User: What surface does this minibinder cover on its target, a bacterial thioredoxin family protein?

Target: MAGRTLRWAGLGLALWVLAGAAGPAAAAPKLSQVVYITLSKACGCLMEKCQAGDQVVEKVFTGERQGLLKRIDYSTNKEAAREYIKKYRLTIPPSLLFLDDQGNLLWRADGDVDYDAVLAKLKELGV

Starting binder: DDFERYRRIYLTAYRLRHDPGARKFHRELIADLISDEAARAAAGSERGARALAMLLRYYHDLFLQ

Folding the sequences together gives this model.
């Protein structure tokens, strides 16, 4: 059997790849909304975690960032919270979800909402 | 994937079972998941029926003991 390889097909594929290689540079993802889900009627460890998260988001999402935040308290607005719990598969509040304009998840924090981690992510996203 | 999520919810709910707020939150969450999977099982989903059985066992273990 002649050692006829797919060298000609390979050369054709190479030309095809080179012709398609000029794709656009990926744009940085754009933060459009921050959803924060908490509980106001809790006790023990869960209350401490939610209170700490509440303080973080109140401190971080001020001024120019204020319009990004959608705060949902499960204790007083369960139906609004349930939609996000289902869609983003949450397990336990507090939950902080960074979303683009199509609702895609860019980043999340669950259980522990850490001030420095939130600020670092905002800086990464140019916010 | 759903089964792994439900198992993680169960383990978290078990760990926090003595916190009344967490207990109420997890009872309501698992009840919602039971409703969702019961609807899927009624529509003929075998995966939904298995998920429903798992969630019912979790609910019983956490809240009816």
């Amino acid at each position: 059997m002649a050692g006829r390889t797919l060298r000609w097909a390979g050369l054709g594929l190479a030309l095809w790849v080179l012709a398609g290689a000029a794709g656009p540079a990926a744009a940085a993802p754009k933060l459009s909304q921050v959803v924060y889900i908490t509980l106001s009627k809790a006790c023990g460890c869960l209350m401490e975690k939610c209170q700490a998260g509440d303080q973080v988001v109140e401190k971080v999402f001020t001024g120019e960032r204020q319009g990004l935040l959608k705060r949902i308290d499960y204790s007083t607005n369960k139906e609004a919270a349930r939609e996000y719990i289902k869609k983003y598969r949450l397990t336990i509040p507090p939950s902080l979800l960074f979303l683009d304009d199509q609702g895609n998840l860019l980043w999340r924090a669950d259980g522990d909402v850490d001030y420095d981690a939130v600020l670092a992510k905002l800086k990464e996203l140019g916010v | 994937d759903d089964f792994e999520r439900y198992r993680r919810i169960y383990l978290t709910a078990y760990r926090l079972r003595h916190d009344p707020g967490a207990r109420k939150f997890h009872r309501e969450l698992i009840a919602d998941l039971i409703s969702d999977e019961a609807a899927r099982a009624a529509a003929g989903s075998e995966r939904g029926a298995r998920a429903l059985a798992m969630l019912l066992r979790y609910y019983h273990d956490l809240f009816l003991q």

Expert: It covers the target's C43 to L46 stretch, a largely hydrophobic patch formed by Y74, I85, T91, I92 and P93, and the positively charged K78, R82, K86 and R89. No binder here has been made or tested; all structures and outcomes are computed. Each variant is compared with the reference, the best design so far, which is initially the starting binder.

User: Binder D19, in a loop, touches target C43 and hydrogen bonds to the L46 backbone. Does the D19S variant show enhanced affinity over the reference?

Expert: No, predicted affinity is greatly diminished, and no reliable bound structure emerges. Serine is shorter and uncharged, so it may be unable to reproduce aspartate's hold on the target backbone.

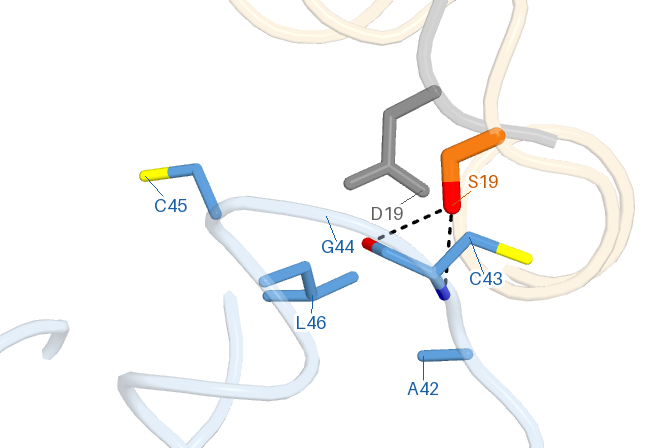
D19S beside target C43 to L46, with the old side chain gray, the new one orange and target residues blue. Only one of the repeated predictions is pictured each time, with dashes for its possible hydrogen bonds; the text follows the consensus of the predictions, so the two can differ.

User: In binder helix 2, F25 rests against target Y74, I85, I92 and P93, while H26 touches I92 and hydrogen bonds to the T91 backbone. Do F25W and H26W together improve affinity?

Expert: No, predicted affinity drops sharply, and the binder cannot be placed with confidence. Two tryptophans probably crowd this patch, though either could be responsible.

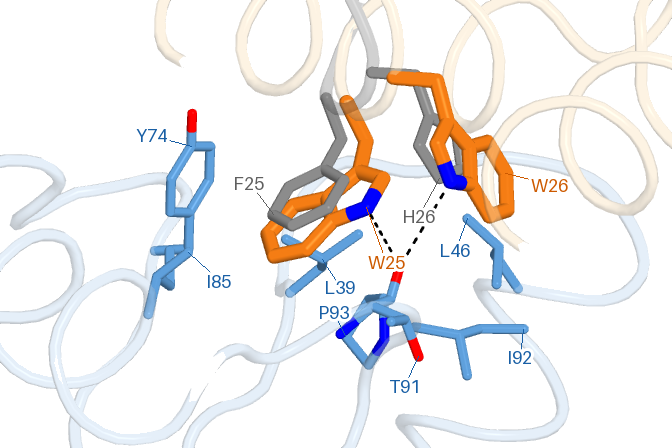
F25W and H26W with target Y74, I85, T91, I92 and P93.

User: Binder A22, also in helix 2, touches target L46. Verdict on A22I combined with F25H at the hydrophobic patch?

Expert: Highly detrimental in the prediction, with no dependable binding arrangement. Histidine is smaller and more polar than phenylalanine and may suit the patch poorly, while isoleucine may need more room than alanine leaves. Their effects cannot be separated.

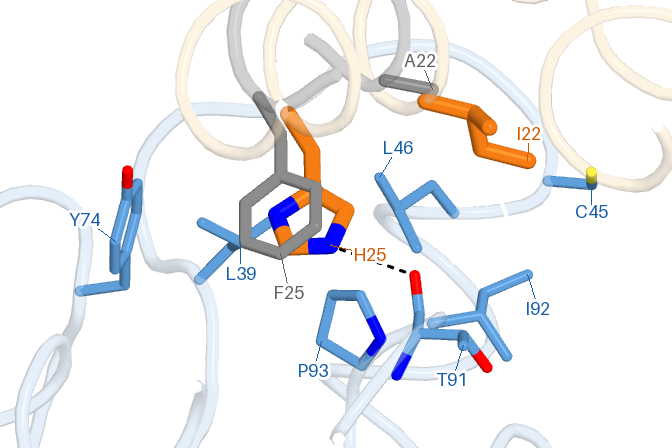
A22I and F25H with target L46, Y74, I92 and P93.

User: Binder D2, in helix 1, forms a salt bridge with target R89. Does D2E, together with D19F at the loop contact with target C43 and L46, strengthen or weaken the complex?

Expert: It weakens the modelled complex severely, leaving its geometry uncertain. D2E keeps its charge, whereas phenylalanine has no side-chain hydrogen bond to offer, so D19F is the likelier cause, though it is not isolated.

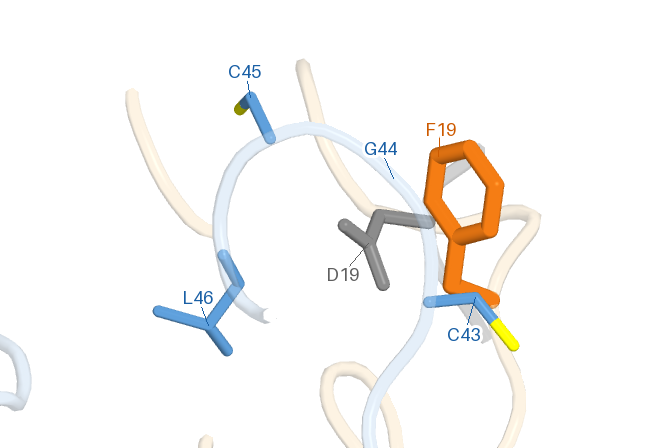
D19F beside target C43, G44, C45 and L46.

User: Binder R5, in helix 1, hydrogen bonds to the backbone of target I85 and L90 and lies against R89. Is the R5E variant predicted to strengthen or weaken binding?

Expert: Predicted to strengthen it, so this becomes the reference. E5 still touches target R89 but lacks those hydrogen bonds; removing the repulsion between neighboring arginines probably outweighs the loss. Binder D19 gains contact with target G44, binder L29 with I85, and binder D32 forms a salt bridge to K86, while binder A22 leaves L46.

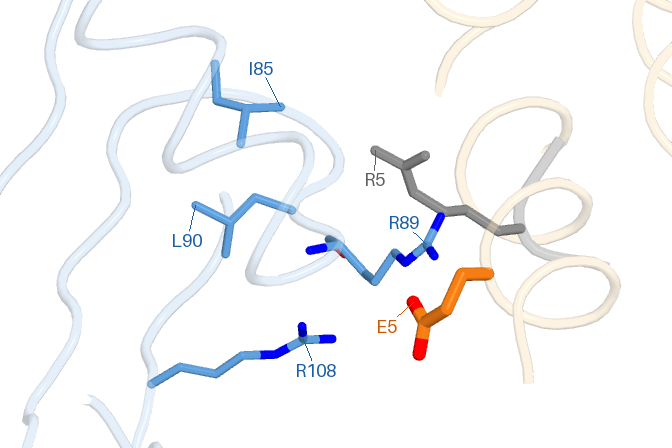
R5E with target I85, R89, L90 and R108.

User: Binder G21, in helix 2, only grazes target C43 and L46, and binder H26 contacts T91 and I92. Does the variant with G21Y and H26Y show enhanced affinity?

Expert: No, computed affinity is greatly diminished, and there is no trustworthy complex to inspect. A tyrosine may not fit where glycine sits so near the target, but this pair alone cannot assign blame.

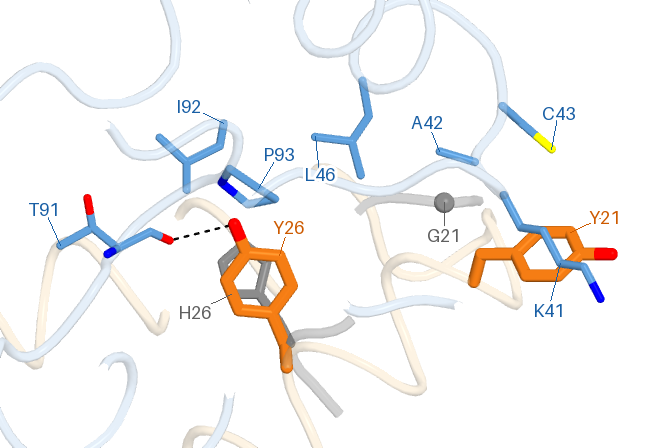
G21Y and H26Y with target C43, L46, T91 and I92.

User: Binder L33, in helix 2, leans on target K86. Does L33F improve affinity?

Expert: Yes, predicted affinity improves, and L33F joins R5E in the reference. F33 touches target R82 as well as K86, perhaps using their long hydrocarbon stems. Binder E5 gains a hydrogen bond to the target L90 backbone, binder T12 gains one to T91, and binder L29 reaches R82. Binder D2 loses its salt bridge, E28 loses its hydrogen bond to target Y74, and binder K24 moves away from the like-charged K78. The benefit may lie in this wider adjustment as much as in the ring.

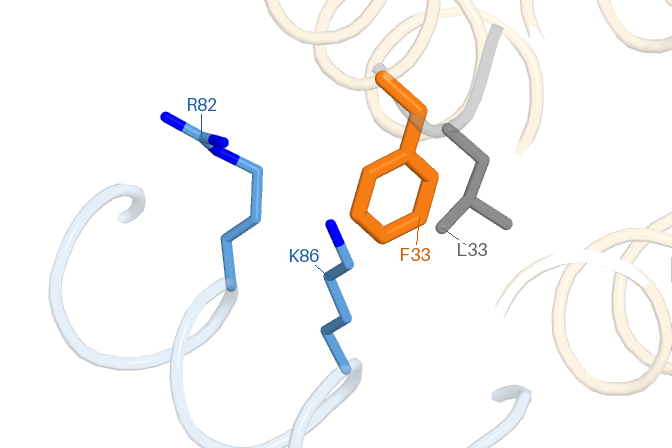
L33F beside target R82 and K86.

User: Binder E5 touches target R89 and the L90 backbone, while binder D61, in helix 3, has no lasting target contact. Verdict on E5W with D61E?

Expert: Beneficial, as predicted here, and both edits enter the reference. W5 lies against target I85, K86 and R89 and hydrogen bonds to the backbone of R89 and L90. Binder D2 and D32 gain salt bridges to target R89 and K86, and binder E28 recovers its bond to Y74, though the recent T12 hydrogen bond and L29 contact disappear. Tryptophan's broad ring and hydrogen-bond donor plausibly explain the gain, since E61 stays off the interface, but neither edit is tried alone.

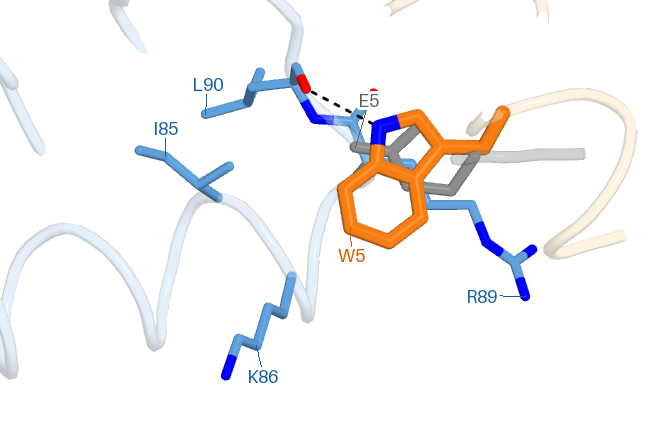
E5W with target I85, K86, R89 and L90.

User: Binder D19 now touches target G44 and C45 and hydrogen bonds to the backbone of C45 and L46. Does D19P strengthen or weaken the complex?

Expert: It weakens the predicted complex. P19 makes no persistent contact, binder P20 loses target C43, and binder T12 loses T91, although binder F25 reaches L39. As with serine and phenylalanine, the likely problem is losing a carboxylate well placed to accept backbone hydrogen bonds.

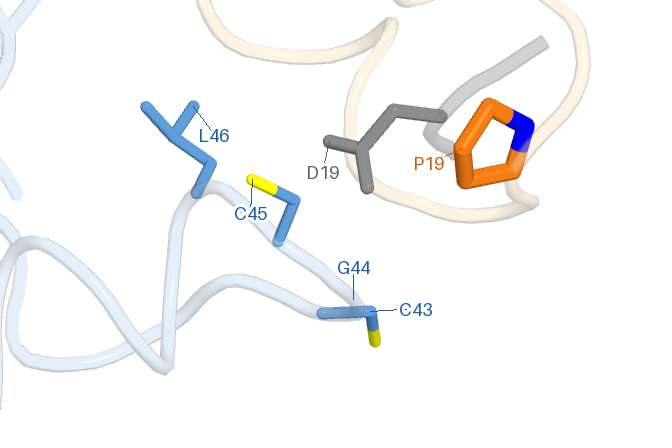
D19P beside target C43, G44, C45 and L46.

User: Binder D2 pairs with the charge of target R89. Is the D2Y variant predicted to strengthen or weaken binding?

Expert: Neither; predicted binding stays about the same, and the reference stands. Y2 rests on target R89, and binder D1 gains a backbone hydrogen bond to that arginine, which may offset the lost salt bridge.

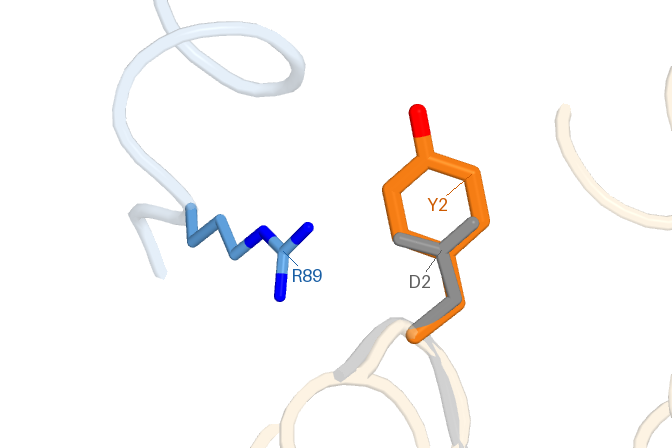
D2Y beside target R89.

User: Binder F33 currently sits against target K86. Does the F33Q variant show enhanced affinity?

Expert: No, predicted affinity is comparable, so F33 stays. Q33 only brushes target R82 and K86. Binder D32 trades its salt bridge to K86 for one to K78, and binder D36 gains one to R82. Binder R8 replaces I9 against target T91, and binder L29 leaves I85. These shifts may compensate for the missing ring.

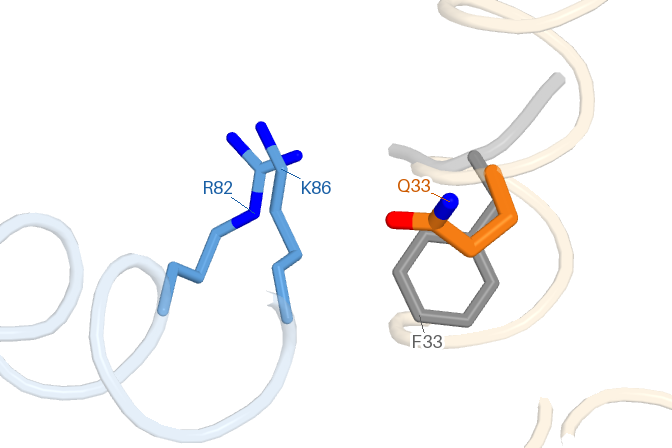
F33Q beside target R82 and K86.

User: Binder R57, in helix 3, has no regular contact with the target. Does R57S improve affinity?

Expert: No, computed affinity is steady, and the edit is not kept. S57 also stays clear of the target, which probably explains the indifference.

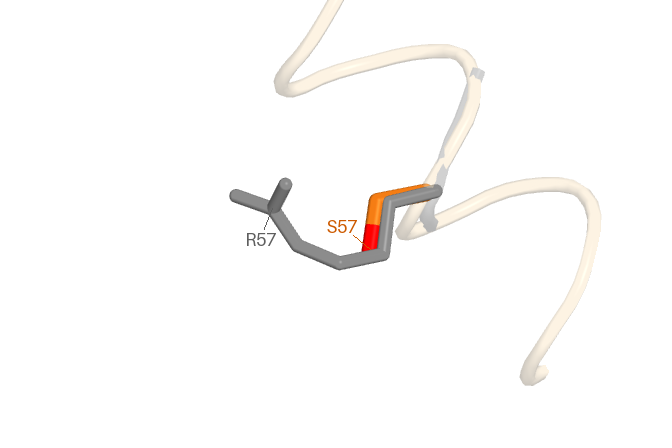
R57S, with no target residue near enough to be drawn.

User: Binder L16, in helix 1, now only skims target I92. Verdict on L16Y?

Expert: Neutral in the prediction, so L16 stays. Y16 settles against target I92, while binder A22 and F25 gain contact with target L46 and L39. The contacts do not explain why this extra packing brings no benefit.

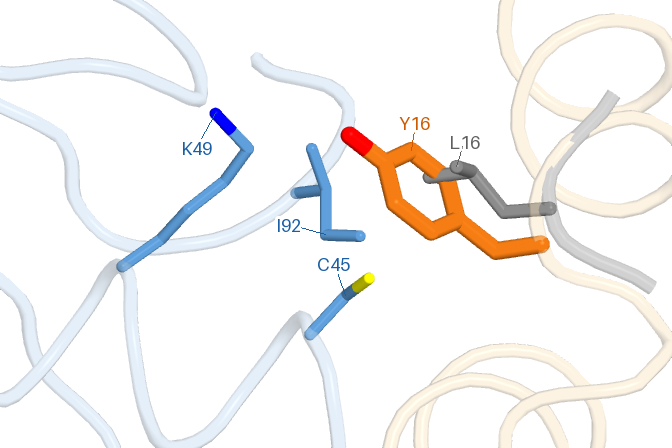
L16Y with target C45, K49 and I92.

User: Returning to binder F33, against target K86, does F33Y strengthen or weaken the complex?

Expert: It does neither in the model, and the reference is unchanged. Y33 makes only glancing contact with target I85 and K86. Binder T12 gains a hydrogen bond to target T91, while binder W5 and E28 lose theirs to R89 and Y74, and binder D32 loses its bridge to K86. Together with glutamine, this suggests that close packing here is dispensable in this reference.

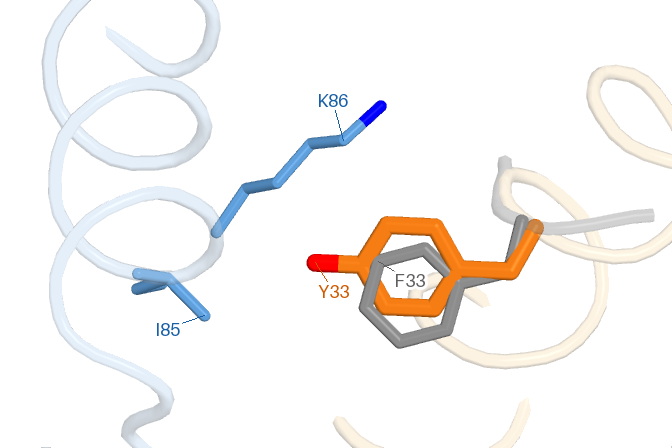
F33Y beside target I85 and K86.

User: Binder D32, in helix 2, touches target R82 and forms salt bridges with R82 and K86. Is the D32E variant predicted to strengthen or weaken binding?

Expert: Neither; predicted binding stays about the same, and D32 remains. E32 keeps the salt bridges and adds packing against target K86. Either acid apparently reaches these flexible partners.

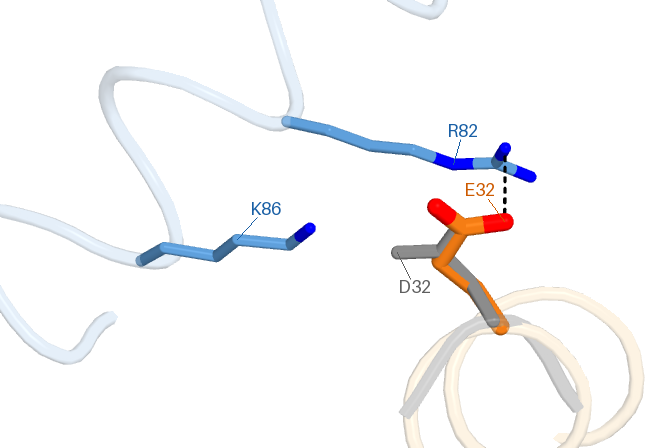
D32E beside target R82 and K86.

User: Binder D1, at the start of the chain, hardly contacts target R89. Does the D1E variant show enhanced affinity?

Expert: No, expected affinity is comparable, so it is not adopted. E1 reaches target R89 and forms a salt bridge, but such a pairing at a potentially mobile chain end may be worth little.

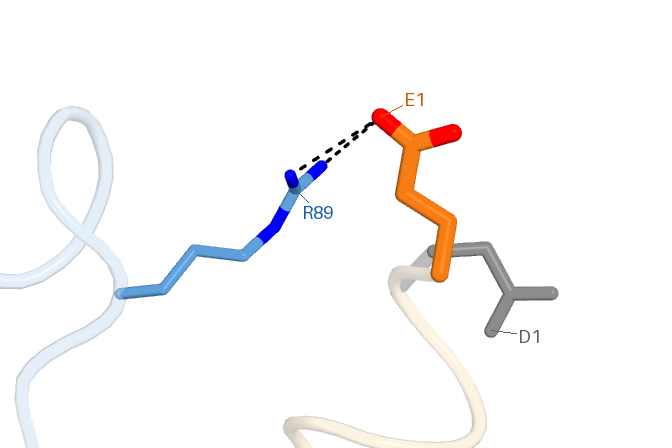
D1E beside target R89.

User: Does D1N, removing the charge from that same faint contact with target R89, improve affinity?

Expert: No, predicted affinity is steady, and D1 stays. N1 still only grazes target R89, and binder T12 loses its packing against T91. Charge at position 1 seems unimportant.

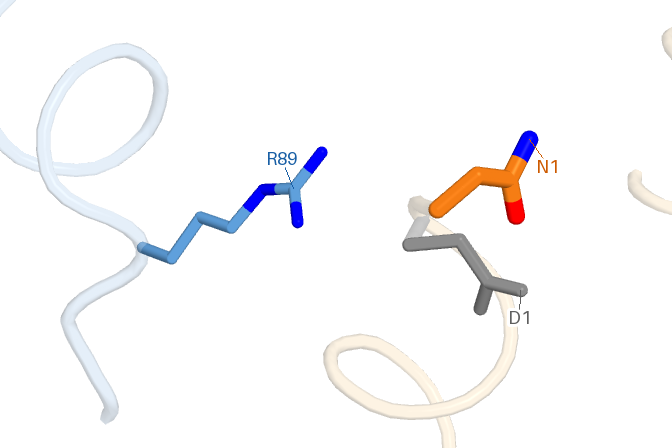
D1N beside target R89.

User: Binder H26 hydrogen bonds to the target T91 backbone and touches I92. Verdict on H26Y alone?

Expert: Neutral by prediction, so H26 is retained. Y26 keeps the hydrogen bond but loses target I92. Binder A22 and F25 gain contact with target L46 and L39, binder T12 and D19 lose packing against T91 and C45, and binder R8 moves away from target R108. The preserved bond may explain the tolerance. This also points to G21Y as the problem in the earlier pair, although the reference has changed since.

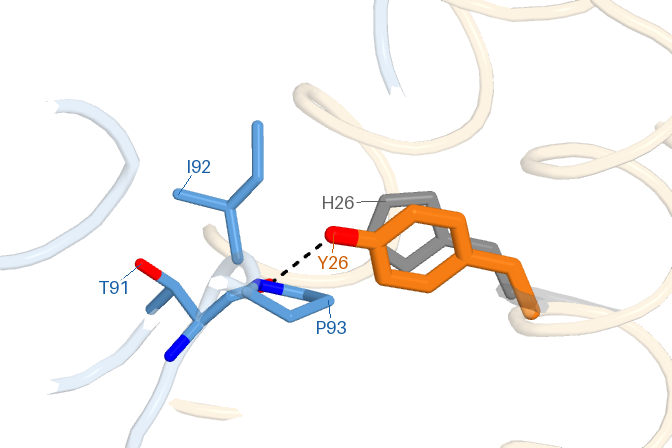
H26Y with target T91, I92 and P93.

User: Which design is best overall, and what does this target want from a binder?

Expert: The best carries R5W, L33F and D61E relative to the start, and is predicted to bind far better, with a confidently modelled interface.

Final binder: DDFEWYRRIYLTAYRLRHDPGARKFHRELIADFISDEAARAAAGSERGARALAMLLRYYHELFLQ

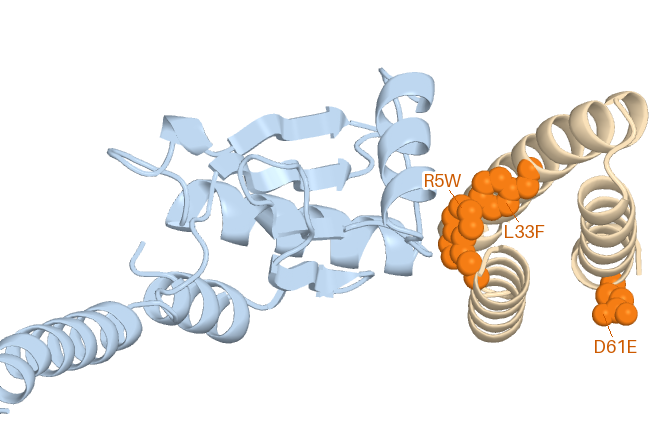
The whole final complex, with the target pale blue, the binder pale orange and side chains that differ from the start as orange spheres.

The predictions favor aspartate at binder position 19, bonding to the backbone of target C45 and L46, and phenylalanine at 25, covering target Y74, I85, I92 and P93. At 26, histidine or tyrosine can bond to the target T91 backbone. At 5, beside target R89, glutamate is preferred to arginine, and tryptophan appears better still, though it arrives together with D61E.

The favored design also meets target K78, R82 and K86 with acids at binder positions 28, 32 and 36, with either acid serving at 32. Phenylalanine at 33 improves on leucine, yet glutamine and tyrosine do about as well in the final design, so a ring is not essential. Single edits at 1, 2, 16 and 57 make little predicted difference.

The predictions argue against replacing binder D19 or keeping a positive charge at 5. Less certainly, because the evidence comes from paired edits, they also disfavor tryptophan or histidine at 25 and added bulk at 21 and 22.